# Designing a minibinder for a Neisseriaceae IrrE N-terminal-like domain

The target is an IrrE N-terminal-like domain-containing protein from Neisseriaceae.

Target sequence: MMQPINYLMRGVRVEILSEDTIDFFANEAAKFLGVDKRTRKKMDTFMEMLEEYGIVIDIVADDEWLDITNAMCNNGTILLPNSLYSRICLGEDEAIFIFFHELGHLLLGHKAMLHHSDTLPTKQEDSEWQADEFAKCILRKMGINYIPEQLSLKF

Starting minibinder: MKKKKKKSFRKRERRRREAEQKAALKRFAERMIERLKESLSDGYSESALKFLMRFLELFLRRLERQ

Predicted structure:
């Protein structure tokens, strides 16, 4: 194949953010939320703190989870299947990554920052890429170096 | 001498890049605040909106002190 390949959007198109800008934002968010190396072992306490702030975390029974995604962020609510919630509380790297990917959608304002343009979209305008980069940076603050290839493979 | 001048140039370039990133992030946060004010009922619960606005305002204050 010799033709230029257009970027295939994984999520919705949002205002452009560079990797460096997202990393700086994630670092500041980690400071605000108190994310550090101890957070991995206290994810249940961390999620309770977020709920005290007004972020709704709703746990759905696995047999009621009909979406093909691993989790979702809708209207400022983070929805988690019960099995994923359990893996988060056990401190599993992938589960924690998925959680912060969804929190990234909220904190990066992906519902408010929709971007309409007649130009071809770029990776840096992809809400899913931005949330992945946010989560990777947050996990590094927790001492977790996770590569999220499995999140791009939903099937 | 040239070694000292080369280090000064690299330090200035790093500071310039950091200032550009800070400015871009400040503009992003300010735009988000504006859009959240315009879209109170669109895509966010009231509690999530209050949290996000509080987070962004605190975030901007931290950027200005750096």
């Amino acid at each position: 194949m010799m033709q230029p390949i257009n970027y295939l959007m994984r999520g919705v198109r949002v205002e452009i953010l560079s990797e460096d800008t997202i990393d700086f934002f994630a670092n500041e968010a980690a400071k605000f939320l108190g994310v550090d190396k101890r957070t991995r072992k206290k994810m249940d306490t961390f999620m309770e703190m977020l709920e005290e702030y007004g972020i709704v975390i709703d746990i759905v029974a696995d047999d009621e989870w009909l979406d093909i995604t691993n989790a979702m962020c809708n209207n400022g609510t983070i929805l988690l299947p019960n099995s994923l919630y359990s893996r988060i509380c056990l401190g599993e790297d992938e589960a924690i990554f998925i959680f912060f990917h969804e929190l990234g959608h909220l904190l990066l304002g992906h519902k408010a920052m929709l971007h309409h343009s007649d130009t071809l979209p770029t990776k840096q305008e992809d809400s899913e890429w931005q949330a992945d980069e946010f989560a990777k940076c947050i996990l590094r603050k927790m001492g977790i170096n996770y590569i999220p290839e499995q999140l791009s493979l939903k099937f | 001498m040239k070694k000292k001048k080369k280090k000064s140039f690299r330090k200035r370039e790093r500071r310039r890049r950091e200032a550009e990133q800070k400015a871009a992030l400040k503009r992003f946060a300010e735009r988000m605040i504006e859009r959240l004010k315009e879209s109170l009922s669109d895509g966010y619960s009231e509690s999530a909106l209050k949290f996000l606005m509080r987070f962004l305002e605190l975030f901007l204050r931290r950027l200005e002190r750096q």

All structures and binding changes described here are computed predictions, not measurements.

## A24I and L36G

The first variant combines A24I and L36G in the binder's first helix, and is predicted to bind worse. Isoleucine only grazes target T21, as alanine does. Glycine gives up the leucine's contact with target A112, and binder R35 loses its hydrogen bond to the backbone of target L114. Glycine may loosen the helix, but the mutations are not tested separately, and neither is kept.

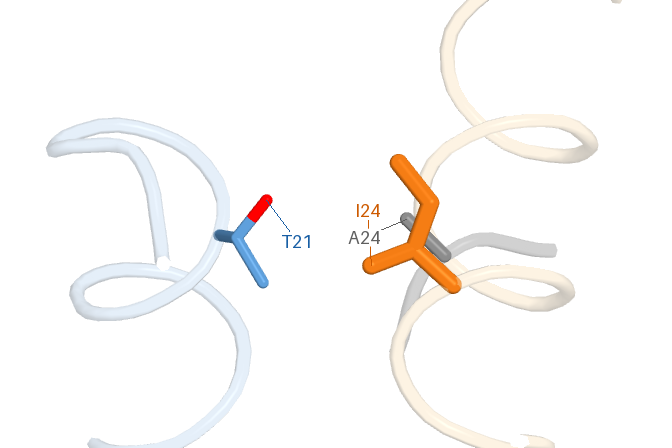
A24I beside target T21, with the old side chain in gray, the new one in orange and target residues in blue. Throughout, dashed lines are the polar contacts of just the one model drawn; the discussion ignores those that don't recur across predictions.

## A48V

A48V, in the second helix, leaves predicted binding about the same. Valine rests against target G76 just as alanine does, so its extra bulk finds no new partner. Gains and losses elsewhere appear to balance, and alanine stays.

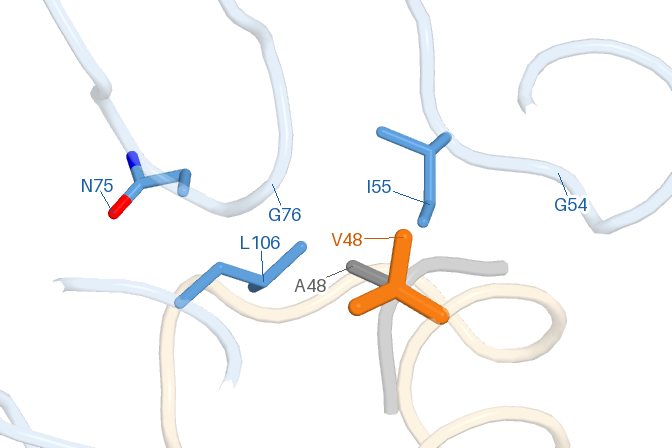
A48V with target G54, I55, N75, G76 and L106.

## R54D

With R54D in the second helix, the modelled interface neither improves nor deteriorates appreciably. The arginine hydrogen-bonds to the backbone of target Y53, whereas the shorter aspartate makes no lasting contact. That bond seems dispensable, and the starting design remains the best so far.

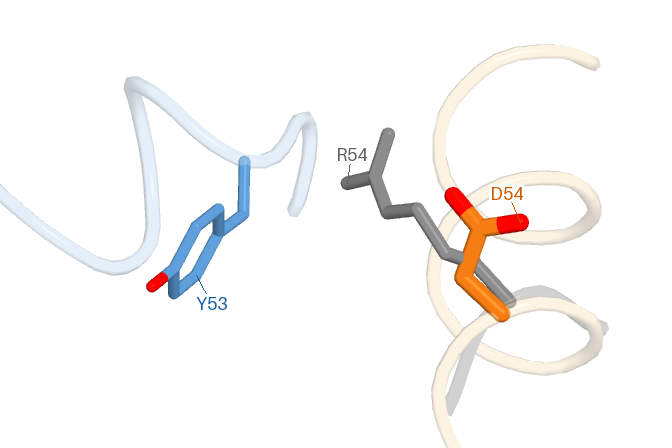
R54D beside target Y53.

## Y44R and F51D

Pairing Y44R with F51D makes predicted binding far weaker. Binder Y44, in the loop between the helices, lies against target L106 and K111 and hydrogen-bonds to the K111 backbone. Binder F51, in the second helix, nestles among target F32, Y53, I55 and L107.

The variant cannot be placed reliably on the target, so its contacts are unknown. Burying an aspartate among hydrophobic side chains would be costly, but losing the tyrosine could also matter. Both mutations are dropped.

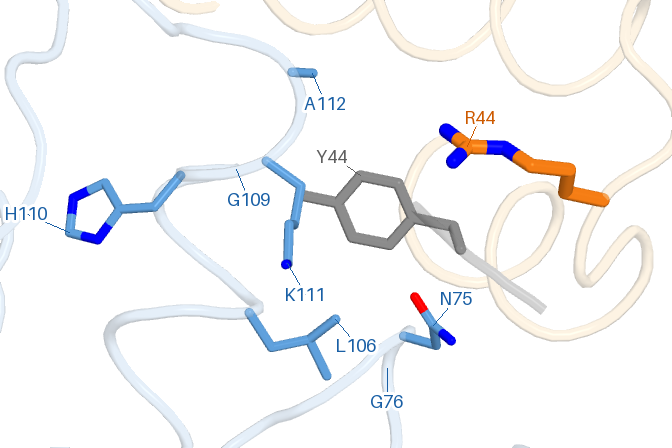
Y44R, with the variant laid onto the earlier design's pose, near target N75, G76, L106 and G109 through A112.

## L58I

The L58I variant is predicted to bind about as well as the starting design. Both isomers sit against target F32 from the second helix, suggesting that either hydrophobic shape serves. Leucine is retained.

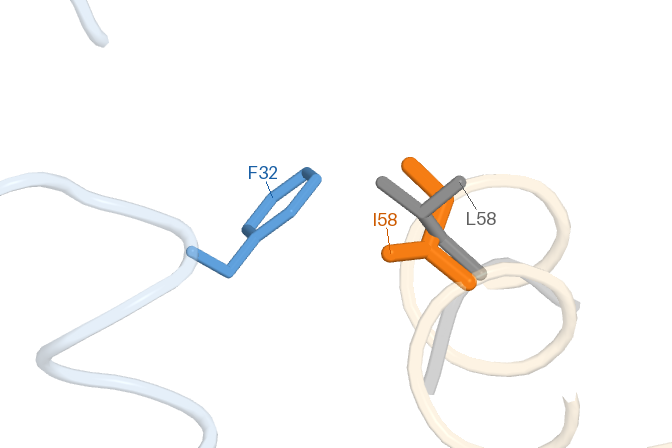
L58I beside target F32.

## R62D

R62D, near the end of the second helix, is predicted to bind far worse. The arginine only brushes target E28, K31 and F32, but aspartate puts a negative charge close to the negative E28. Trading a complementary charge for a repulsive one probably explains why so light a contact matters. Arginine stays.

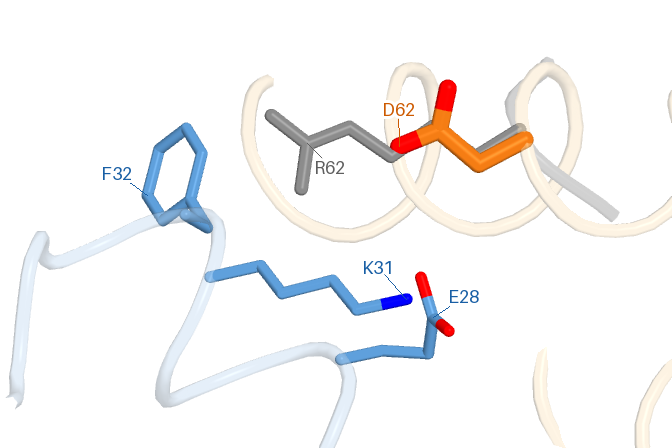
R62D with target E28, K31 and F32.

## Q21T

The modelled interface improves with Q21T in the first helix. The glutamine touches target D20 and hydrogen-bonds to target T21. Threonine loses that bond but fits against both residues, so a compact side chain may suit this spot better than a long, flexible one. Elsewhere, binder F51 gains contact with target L33, while binder L36 leaves target A112. This variant becomes the best design so far, and Q21T is carried forward.

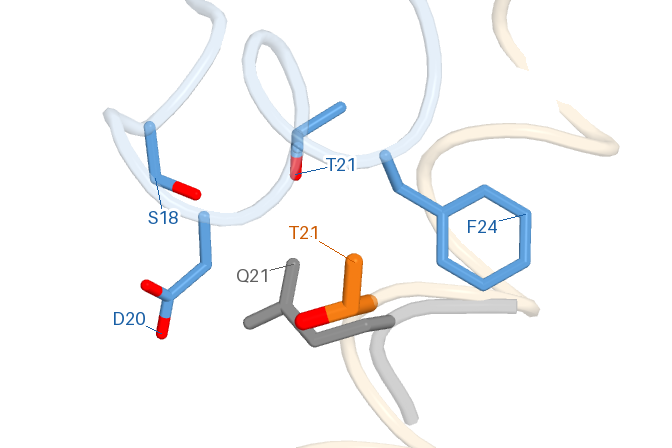
Q21T with target S18, D20, T21 and F24.

## F28Y and R35E

Predicted binding is weaker when F28Y and R35E are made together in the first helix. Tyrosine keeps the phenylalanine's contacts with target L17 and L108, exchanges M113 for E15, and adds a hydrogen bond to the L108 backbone.

Glutamate at binder position 35 only skims target M113. Gone are the arginine's salt bridge to target E15, its contact with A112 and its hydrogen bonds to the A112 and L114 backbones. These losses make the charge reversal the likelier cause, although neither mutation is isolated. Both are discarded.

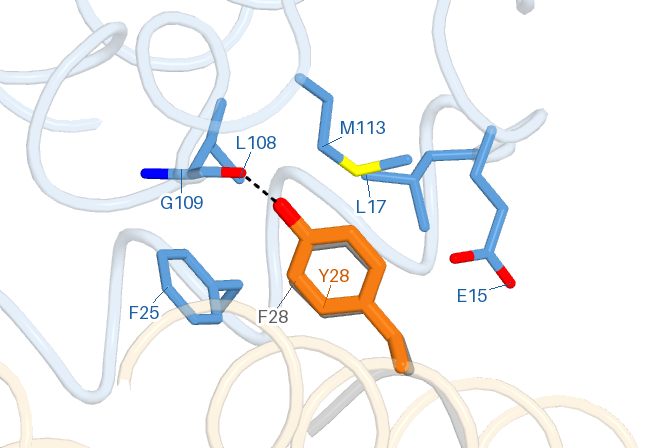
F28Y with target E15, L17, F25, L108, G109 and M113.

## F55Y

The modelled interface deteriorates with F55Y. From the second helix, the phenylalanine reaches target F25, A29, F32 and L107, and tyrosine keeps all but L107. Binder R35 also loses its salt bridge to target E15, and binder Y44 its hydrogen bond to the target K111 backbone. The hydroxyl may fit poorly in this hydrophobic pocket and shift the binder. Phenylalanine is kept.

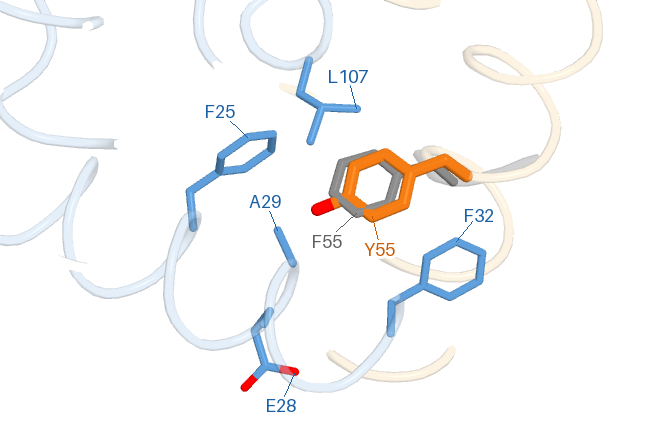
F55Y with target F25, E28, A29, F32 and L107.

## G43A and L52M

Together, G43A and L52M make little difference to predicted binding. Alanine in the loop stays at the margin of the interface, near target N75 and K111. Methionine in the second helix retains the leucine's contact with target L106 but not L107. The pair appears tolerated, but is not carried forward.

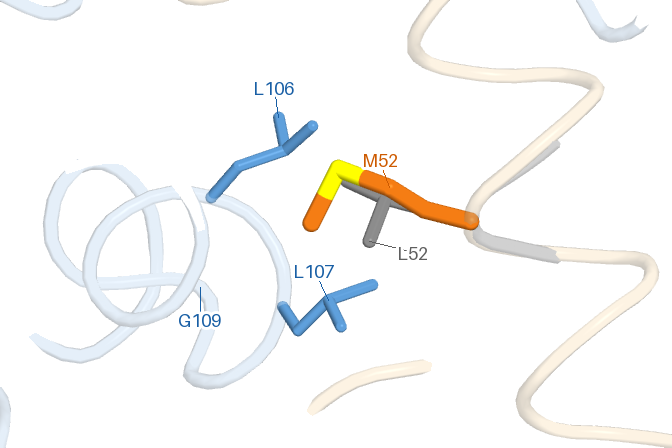
L52M with target L106, L107 and G109.

## R54D and F59T

The variant combining R54D and F59T is predicted to bind better. In the best design so far, R54 has no persistent target contact, and aspartate only lightly touches target F32. Binder F59 lies against target F25 and E28, while threonine keeps only E28. Meanwhile binder F28 gains target F25, binder F51 gains target L106, and binder T21 gains target F24, although binder L25 loses target T21.

Removing a bulky ring may let the helices settle more closely. The earlier neutral result for R54D points toward F59T, but it came before Q21T, and F59T is never tested alone. Both mutations join Q21T in the best design so far.

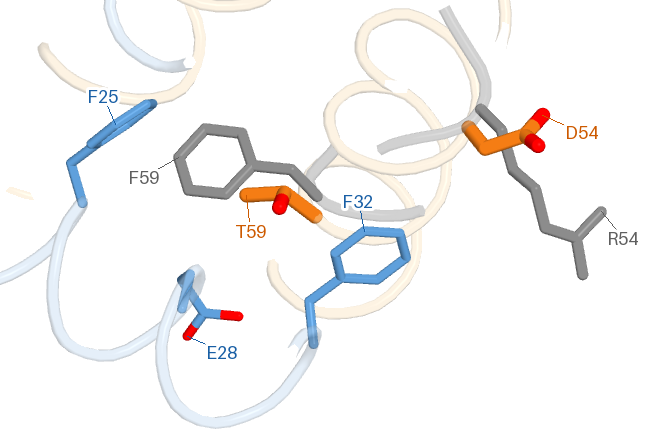
F59T and R54D with target F25, E28 and F32.

## F55L

F55L makes predicted binding far weaker. The phenylalanine now contacts target F25, E28, A29, F32 and L107, whereas the leucine variant has no dependable modelled position on the target. Since tyrosine also does worse, the pocket seems to want both the ring's shape and its nonpolar character. The mutation is rejected.

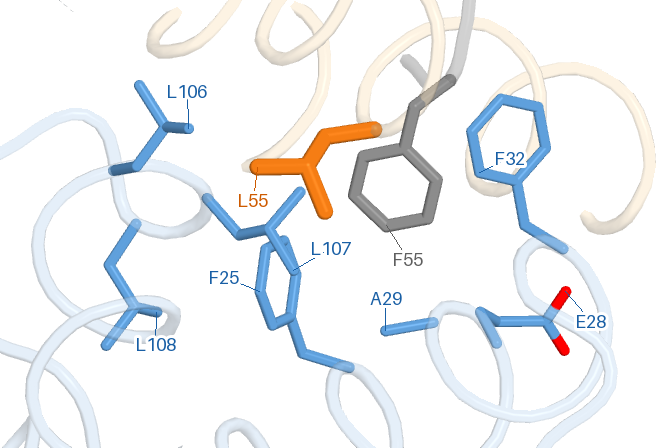
F55L, with the variant laid onto the earlier design's pose, near target F25, E28, A29, F32 and L106 through L108.

## A24Q

Predicted binding is essentially unchanged by A24Q. Where alanine just reaches target T21, glutamine lies against L17 and T21 and hydrogen-bonds to S18, T21 and the I16 and S18 backbones. However, binder F51 loses target L106 and binder F55 loses target L107. Those losses, or the cost of stripping water from polar groups, may offset the new bonds. Alanine stays.

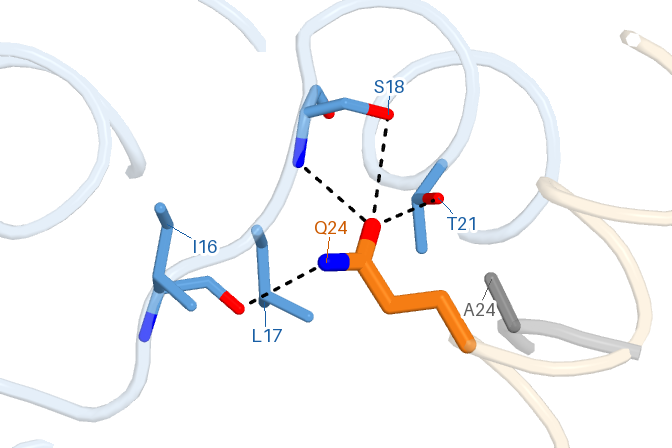
A24Q with target I16, L17, S18 and T21.

## S47Q

S47Q, early in the second helix, is predicted to bind about the same. Glutamine keeps the serine's contact with target G54 but moves its hydrogen bond from the backbone of G54 to that of E52. This looks like an even trade, and serine remains.

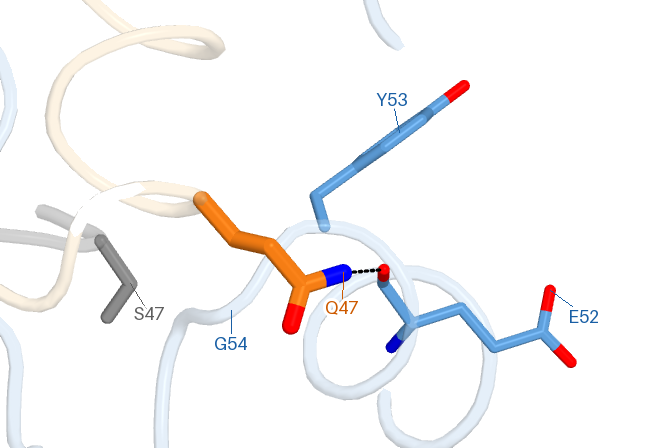
S47Q with target E52, Y53 and G54.

## A48E

The modelled interface holds roughly steady with A48E. Alanine only brushes target I55, G76 and L106 in the best design so far. Glutamate presses against N75, G76 and L106 and hydrogen-bonds to the G76 backbone. The added contacts bring no clear gain and, as with valine, the position seems permissive. The mutation is not kept.

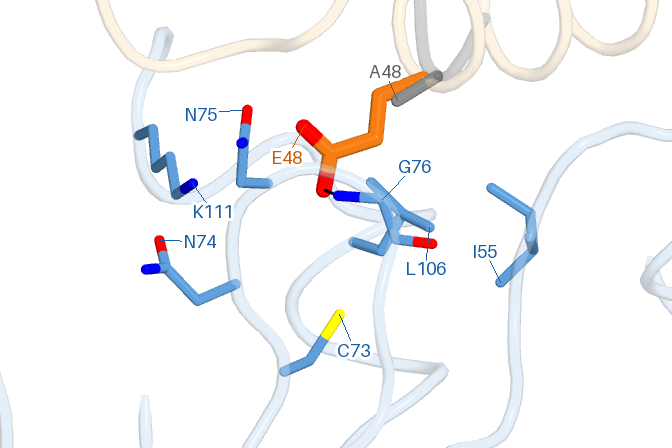
A48E with target I55, C73 through G76, L106 and K111.

## Y44Q and F55L

With Y44Q and F55L together, the design is predicted to bind far worse. The tyrosine lies against target L106, G109 and K111 and hydrogen-bonds to the backbones of G109, H110 and K111. Glutamine loses all of this and merely skims target N75. Leucine at binder position 55 keeps target F25, A29 and F32 but loses E28 and L107. Because F55L alone causes a large drop, the share due to Y44Q is unknown. Neither is adopted.

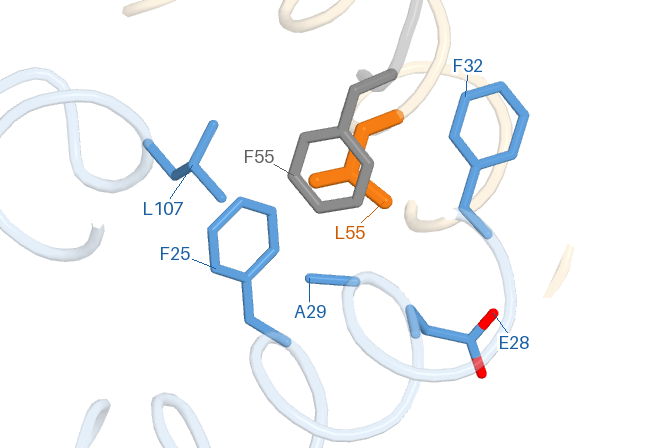
F55L with target F25, E28, A29, F32 and L107.

## F55L and E64A

Combining F55L with E64A leaves predicted binding far weaker. Binder E64, near the C-terminus, has no stable target contact to lose, whereas F55 fills the pocket between target F25, F32 and L107. The model finds no convincing placement for the variant. F55L is probably enough to explain this, and both mutations are dropped.

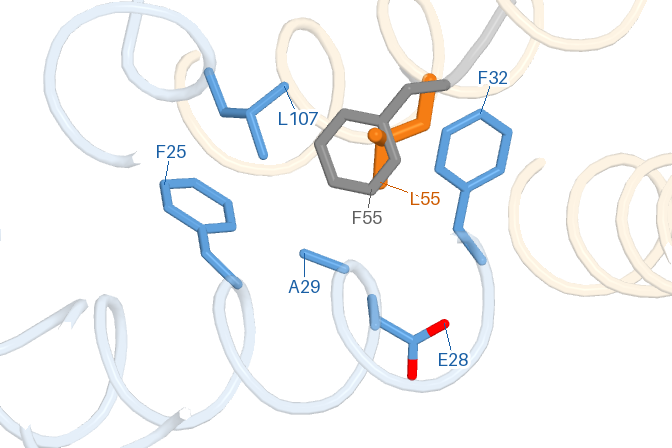
F55L with target F25, E28, A29, F32 and L107.

## The final design

The best design overall carries Q21T, R54D and F59T. It has a confidently modelled interface and is predicted to bind far better than the starting design.

Final sequence: MKKKKKKSFRKRERRRREAETKAALKRFAERMIERLKESLSDGYSESALKFLMDFLELTLRRLERQ

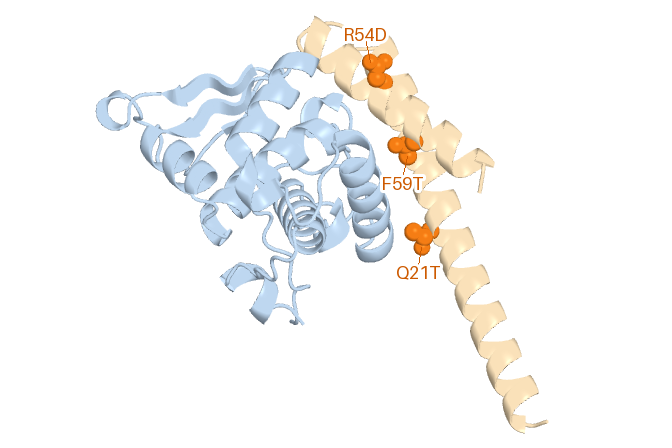
The final complex, with the target in pale blue, the binder in pale orange and side chains that differ from the start as orange spheres.

## What this target wants from a binder

The predictions favor a hydrophobic center built around phenylalanine at binder position 55, facing target F25, A29, F32 and L107. Leucine and tyrosine are both best avoided there. Binder F51, L52 and L58 extend this surface, while L25, F28 and M32 cover target L17, F24, F25, L108 and M113. Binder Y44 holds the loop against target G109 through K111. Keeping Y44 and F51 is prudent, though neither is mutated alone.

Around that center, the predictions favor positive side chains opposite the target's acidic residues. Binder R62 forms a salt bridge with target E28 in the final model, R31 and R35 pair with target E15, and R17 pairs with target D20. Avoid a negative charge at binder position 62 and, on less direct evidence, a negative charge at 35 or glycine at 36.

Compact threonine is favored at binder position 21, and at 59 when accompanied by D54. Binder positions 24, 47 and 48 accept longer polar side chains, but their new hydrogen bonds bring no clear gain in predicted binding.